A binder for this site on the ribosomal subunit interface protein from Katanobacteria had to cover hydrophobic side chains set among charged groups and polar loops. Burying a nonpolar surface is favorable, but burying a polar group without a partner carries a cost.

Target sequence: MPLQVTSDNMEVTPSMKALAEDKLSKILNKLTDTPGDLINTRVVLNKGDGEGTFDTKIELSIAGKMIVGEDTDFTLESSLIKAVEDALRQYEKMKSKRTKEEWEGRRKMKMLELT

Starting binder, a 71-residue miniprotein: DSEEKIEELAEQLEALAKDPKASEEEIVAAYDQLVKYADQAGPDDSDAWFEISVVVSKNPSLQKLLREERS

Backbone model:
């Protein structure tokens, strides 16, 4: 799985990269039922604005769209997990919307066939 | 040496967080000292921030306290 780990205000160490790879792979295995839907994952690990906080942003290029999950916490691990969960919530919302649109399209086609 | 001082402060924090006699005030003060020192060294010291992250991760009561008081 292609994974890019960057930061805007810290040097990404091997330990930080390993943390991100470990947590992301465990959670993203739930994300796709279809191999190939997930094109890229980009992680931004930042020192947050609040004292002792860390900001994580996850950018998923999936199903022809980009989904951005973000969160903040007092550890890198927890901010990462929260950001991934935010992205997963958005992905599930996107899937539900696509399924509704597909159903409506099939209904329209069925109506045309009856006329 | 800023790295050596950060390691010393992190050890003090971890010891306080595990000490049943330590007050919440003492634990937060040790955390604040560690963060303040790391801030003065600059955000570029990624090993320092990773170490702080690990110490907090190991101490769930500290995590909870920070979320309640600092979020």
């Amino acid at each position: 799985m292609p994974l890019q780990v960057t930061s805007d205000n810290m040097e990404v160490t091997p330990s930080m990269k390993a943390l991100a790879e470990d947590k992301l792979s465990k959670i993203l295995n739930k994300l796709t039922d279809t191999p190939g839907d997930l094109i890229n994952t980009r992680v931004v690990l930042n020192k947050g604005d609040g004292e002792g906080t860390f900001d994580t942003k996850i950018e998923l290029s999936i199903a022809g769209k980009m989904i951005v999950g973000e969160d903040t916490d007092f550890t890198l691990e927890s901010s990462l997990i929260k950001a991934v969960e935010d992205a997963l919530r958005q992905y599930e919302k996107m899937k539900s919307k696509r399924t509704k649109e597909e159903w409506e399209g099939r209904r329209k086609m069925k109506m045309l066939e009856l006329t | 040496d800023s790295e050596e001082k950060i390691e010393e402060l992190a050890e003090q924090l971890e010891a306080l967080a595990k000490d049943p006699k330590a007050s919440e005030e003492e634990i937060v003060a040790a955390y604040d000292q560690l963060v303040k020192y790391a801030d003065q060294a600059g955000p570029d010291d990624s090993d320092a921030w990773f170490e702080i992250s690990v110490v907090v991760s190991k101490n769930p009561s500290l995590q909870k306290l920070l979320r309640e008081e600092r979020s």

All structures and binding outcomes here were estimated by computation, and none was measured. Each trial mutated the best design so far. At the outset, binder helix 2 lay against the target's E51 and G52, helix 3 against its M16, F54 and L76, and helix 4 against its D73, F74 and T75.

In trial 1, D47→K + Q63→M was predicted to spare affinity. In helix 4, methionine lay against the target's T75 as glutamine had. In helix 3, lysine gave up only a glancing contact with the target's T13. Binder R67 gained a hydrogen bond to the target's S78, but the starting design was kept.

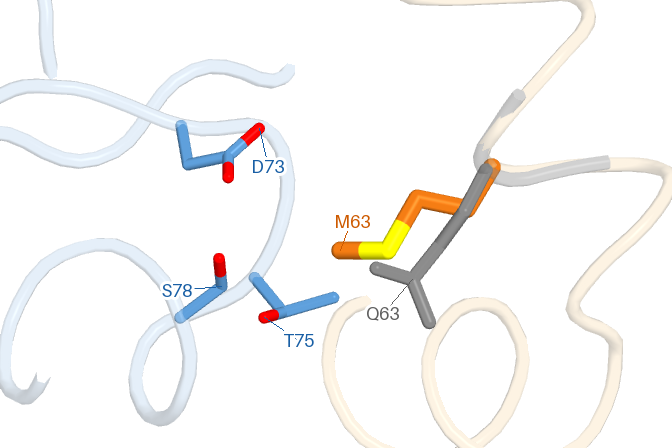
Q63→M near the target's D73, T75 and S78, with the old side chain gray, the new one orange and target residues blue. Here and below, any dashes link polar atoms that lie close in one sampled model; only those that persist from model to model count as bonds in the text.

Next to the best design so far, the D47→L + L66→Y variant of trial 2 was predicted to bind far worse. No reliable bound structure emerged. L66, in helix 4, had rested on the target's F74, where a larger, hydroxyl-bearing ring may have fitted poorly, although D47→L could also have contributed.

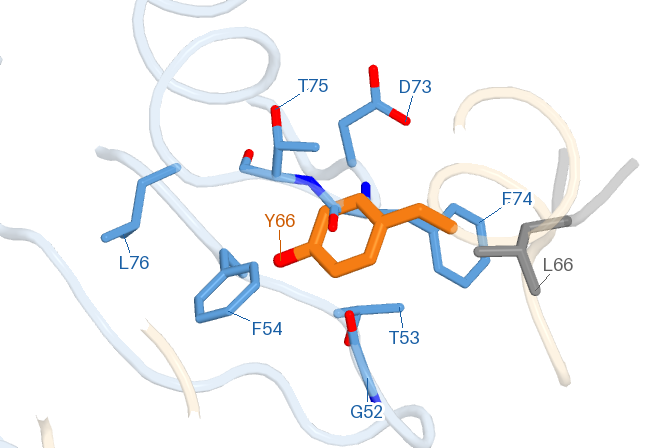
L66→Y, overlaid on the earlier pose, near the target's D73, F74 and T75.

After F50→L + L66→W in trial 3, the modelled interface was plausibly far less stable. The binder could not be placed with confidence. F50, in helix 3, had covered the target's S15, M16 and L76. Leucine may have underfilled that space, or tryptophan crowded the target's F74.

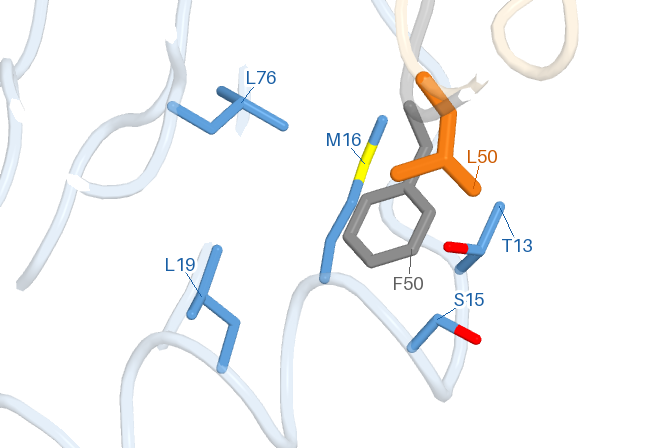
F50→L, overlaid on the earlier pose, near the target's S15, M16 and L76.

Trial 4 made V35→W + D39→Q in helix 2, and predicted binding was greatly diminished. Valine had fitted against the target's E51 and G52, whereas tryptophan lay on G52 and F54. Glutamine lost the aspartate's faint contact with the target's K47. Contacts also shifted along helix 3, suggesting that the bulky indole had displaced the binder.

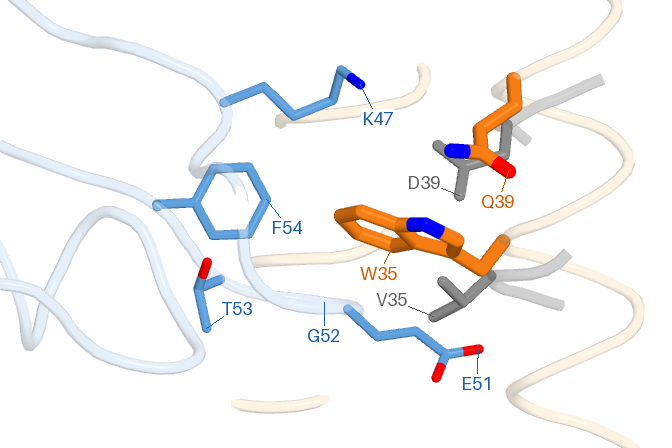
V35→W + D39→Q near the target's K47, E51, G52 and F54.

For F50→Y + R70→V, in trial 5, computed affinity showed a steep decline. Tyrosine kept the target's S15 and M16 but lost L76, while valine, in helix 4, still met the target's F74. A hydroxyl may have suited the hydrophobic patch poorly, or a β-branched residue the helix.

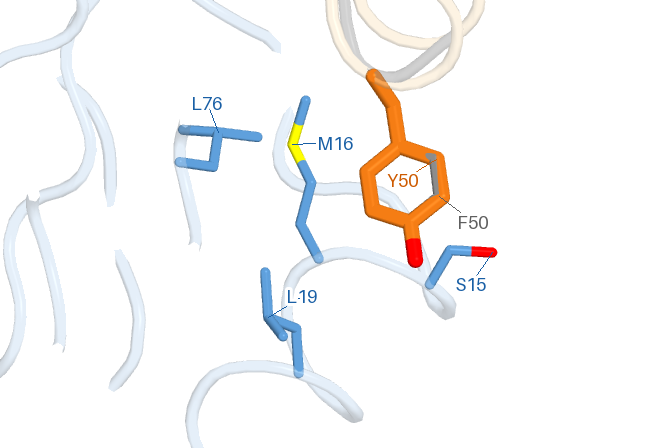
F50→Y near the target's S15, M16, L19 and L76.

With D44→K + V56→P, in trial 6, binding was expected to be severely compromised. No dependable complex was obtained. D44, in a binder loop, had only grazed the target's N9, while V56 had leaned on the target's T75 from helix 3. Proline lacks the amide hydrogen that a helix needs, making it the likelier cause.

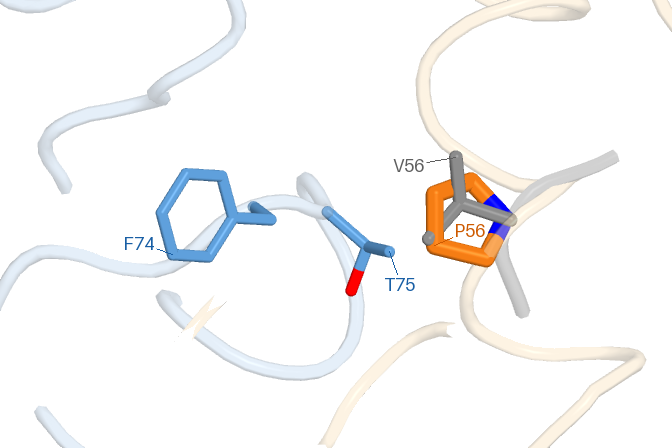
V56→P near the target's F74 and T75.

In trial 7, S53→V + R67→K was predicted to compromise affinity severely. The binding mode became uncertain. S53, in helix 3, had nestled against the target's F54, T75 and L76 and hydrogen-bonded to the L76 backbone, which valine's side chain cannot do. R67, in helix 4, had formed a salt bridge with the target's D73, which lysine could in principle retain.

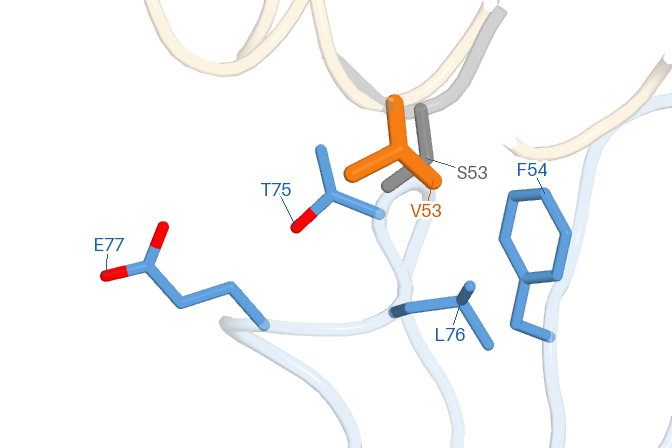
S53→V, overlaid on the earlier pose, near the target's F54, T75 and L76.

The F50→K + R70→Y variant of trial 8 was predicted to bind far worse than the best design so far. It had no well-defined placement. Lysine would have brought a charge to the target's M16 and L76, and tyrosine a rigid ring to its F74. Either could have been responsible.

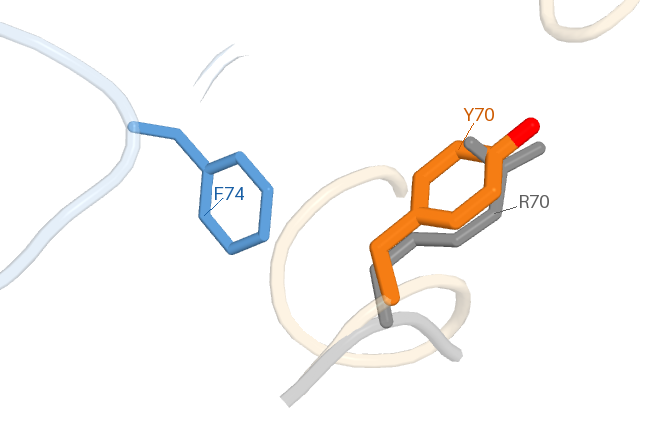
R70→Y, overlaid on the earlier pose, near the target's F74.

After Q63→H + R70→A in trial 9, the modelled interface was plausibly more stable. Glutamine had simply rested on the target's T75, whereas histidine hydrogen-bonded to its D73. Alanine, a good helix former, still touched the target's F74, and binder W49 gained contact with the target's M10. The new hydrogen bond offered a reasonable explanation, though it was not tested alone. Both mutations were carried forward.

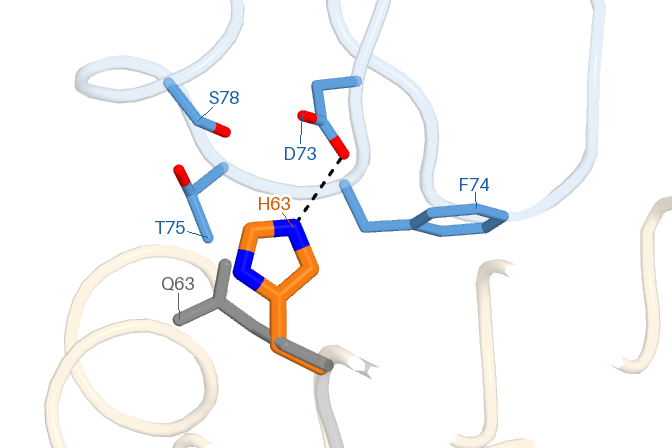
Q63→H near the target's D73, F74 and T75.

Trial 10 made D44→G + S46→G, and predicted binding was enhanced. S46, in helix 3, had touched the target's M10 and E11 and hydrogen-bonded to the E11 backbone. Its replacement made only light contacts, but G44 formed a backbone-to-backbone hydrogen bond with that E11. The glycines may have let the chains approach more closely, while removing an acid near the target's glutamate. Binder F50 lost the target's L76, and R67 gained a hydrogen bond to the target's S78. This became the best design so far.

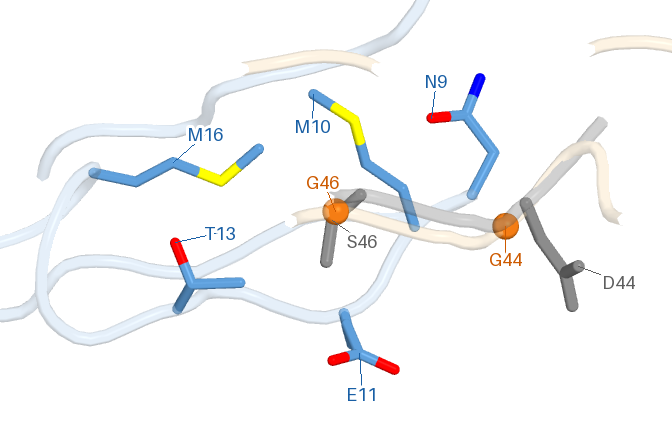
D44→G + S46→G near the target's N9, M10, E11 and M16.

For D39→Q + S57→T, in trial 11, computed affinity declined. Threonine, in helix 3, brushed the target's T75 and E77 as serine had. Position 39 exchanged a faint contact with the target's K47 for one with E51. Losing an acid near that lysine may have mattered, but such marginal contacts explained little.

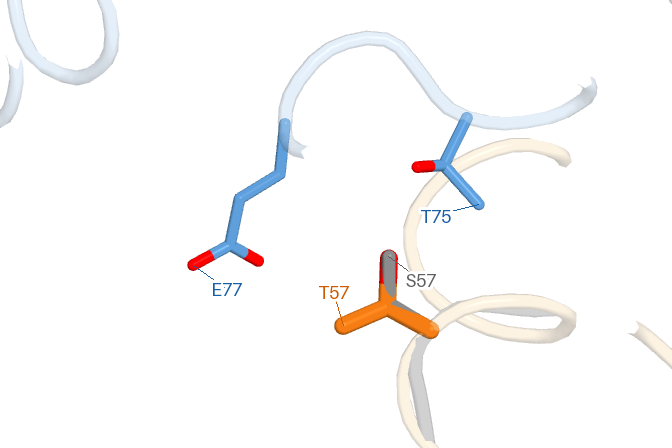
S57→T near the target's T75 and E77.

With Q12→R + K36→R, in trial 12, binding was expected to be essentially untouched. Position 12, in helix 1, stayed clear of the target. In helix 2, arginine turned a fleeting contact with the target's E51 into a salt bridge, perhaps too exposed to water to add much. Neither mutation was retained.

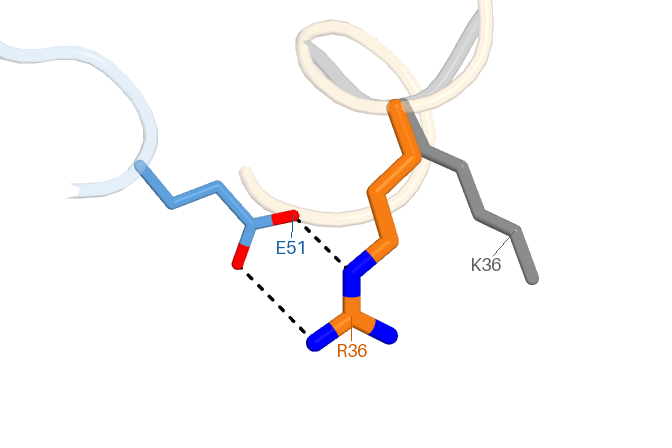
K36→R near the target's E51.

In trial 13, G46→F + L66→R was predicted to compromise affinity severely. No credible bound arrangement was found. Phenylalanine may have lacked room beside the target's E11, T13 and M16, while arginine replaced a hydrophobic partner of its F74 with a charged one.

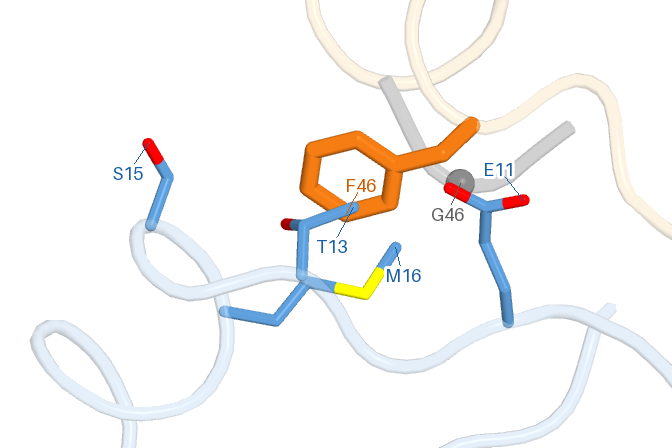
G46→F, overlaid on the earlier pose, near the target's E11, T13 and M16.

The R67→K + E69→A variant of trial 14 was predicted to bind about as well as the best design so far. Lysine preserved the salt bridge to the target's D73 and the contact with F74, though not the hydrogen bond to S78. Position 69, also in helix 4, made no lasting contact. The variant was not adopted, but it pointed to S53→V as the likelier problem in trial 7.

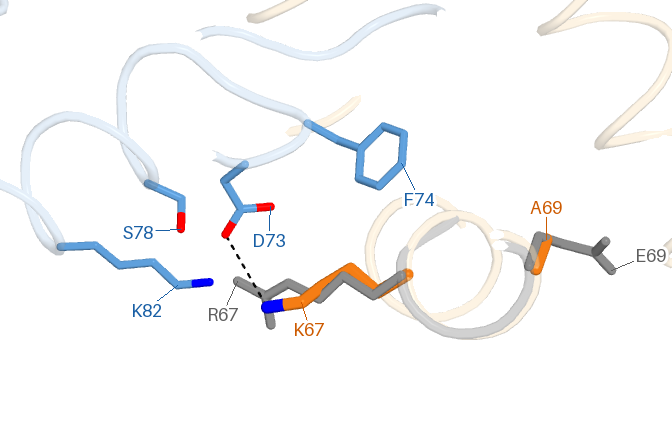
R67→K + E69→A near the target's D73, F74, S78 and K82.

After E4→A + S23→T in trial 15, the modelled interface was plausibly as stable as before. Neither position, in helix 1 and a loop respectively, engaged the target. Binder R67 lost its hydrogen bond to the target's S78, again suggesting that this bond was dispensable. The best design so far stood.

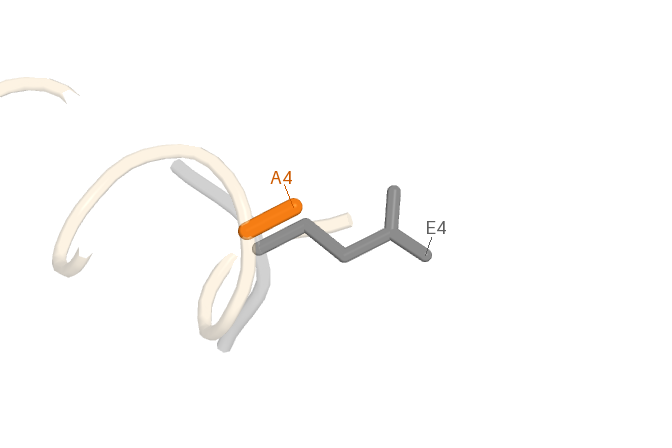
E4→A, with no target residue close enough to be drawn.

Trial 16 made Y31→G + R67→S, and predicted binding was greatly diminished. The complex could not be modelled with confidence. Glycine removed the hydrogen bond from Y31 to the target's G52 backbone and may have loosened helix 2. Serine, unlike lysine, could not form a salt bridge with the target's D73. The two effects could not be separated.

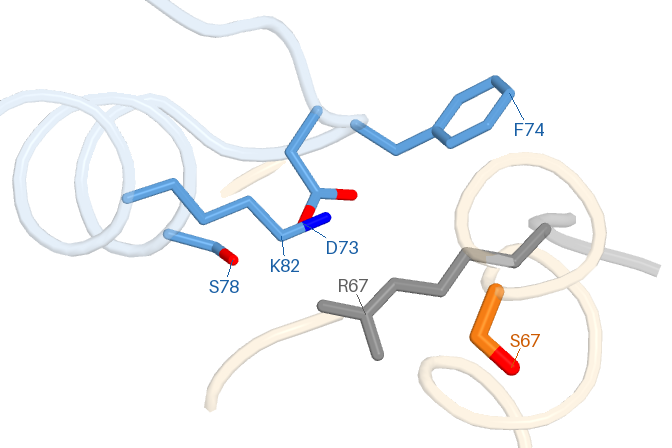
R67→S, overlaid on the earlier pose, near the target's D73, F74 and S78.

For P43→A + H63→Q, in trial 17, computed affinity fell steeply. Glutamine returned to the target's T75, giving up the hydrogen bond to D73. Alanine lost the loop proline's light contacts with the target's N9 and M10. New contacts from helix 3 to the target's E11, T13 and L76 did not compensate. The result supported a role for H63, although a more flexible loop could also have contributed.

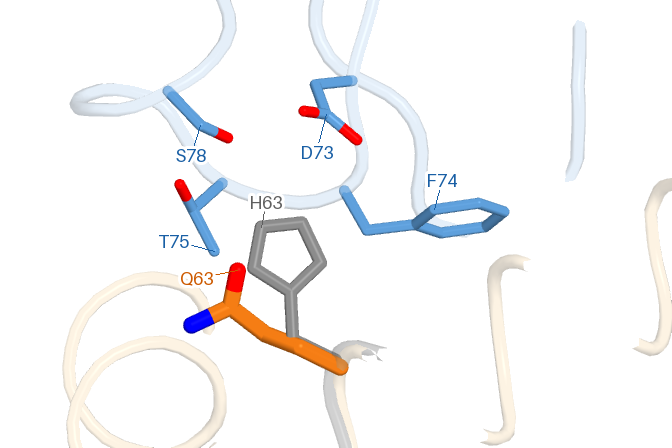
H63→Q near the target's D73, F74 and T75.

The best design overall came from trial 10 and carried D44→G + S46→G + Q63→H + R70→A. Its interface was modelled with confidence, and it was predicted to bind far better than the starting design.

Final sequence: DSEEKIEELAEQLEALAKDPKASEEEIVAAYDQLVKYADQAGPGDGDAWFEISVVVSKNPSLHKLLREEAS

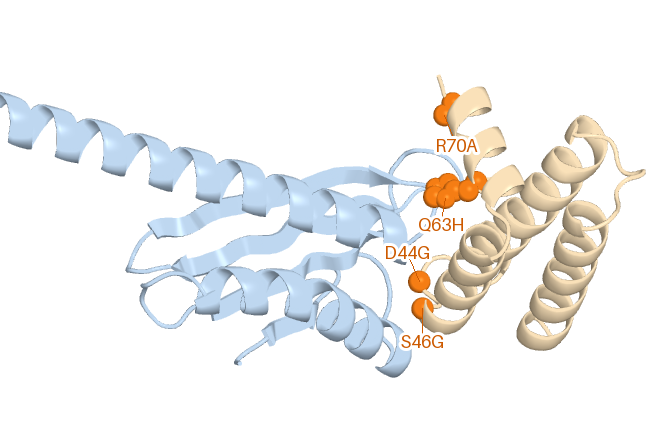
The final complex, with the target pale blue, the binder pale orange and side chains that differ from the start as orange spheres.

Because mutations came in pairs, individual preferences remained inferences. The predictions favored a hydrophobic center, with binder W49 on the target's M10, K47 and F54, F50 on its S15, M16 and L19, and V35, V56 and L66 on its G52, T75 and F74, respectively. Around these, they favored Y31 and a small S53 hydrogen-bonding to the target's G52 and L76 backbones, and histidine at 63 with arginine or lysine at 67 to engage its D73. Glycines at 44 and 46 suited the target's E11 loop, and alanine sufficed at 70. Changes that the predictions argued against included added bulk at 35 or 46, proline in helix 3, removal of the hydrogen-bonding or charged groups at 31, 53 and 67, and every replacement tried for F50 or L66.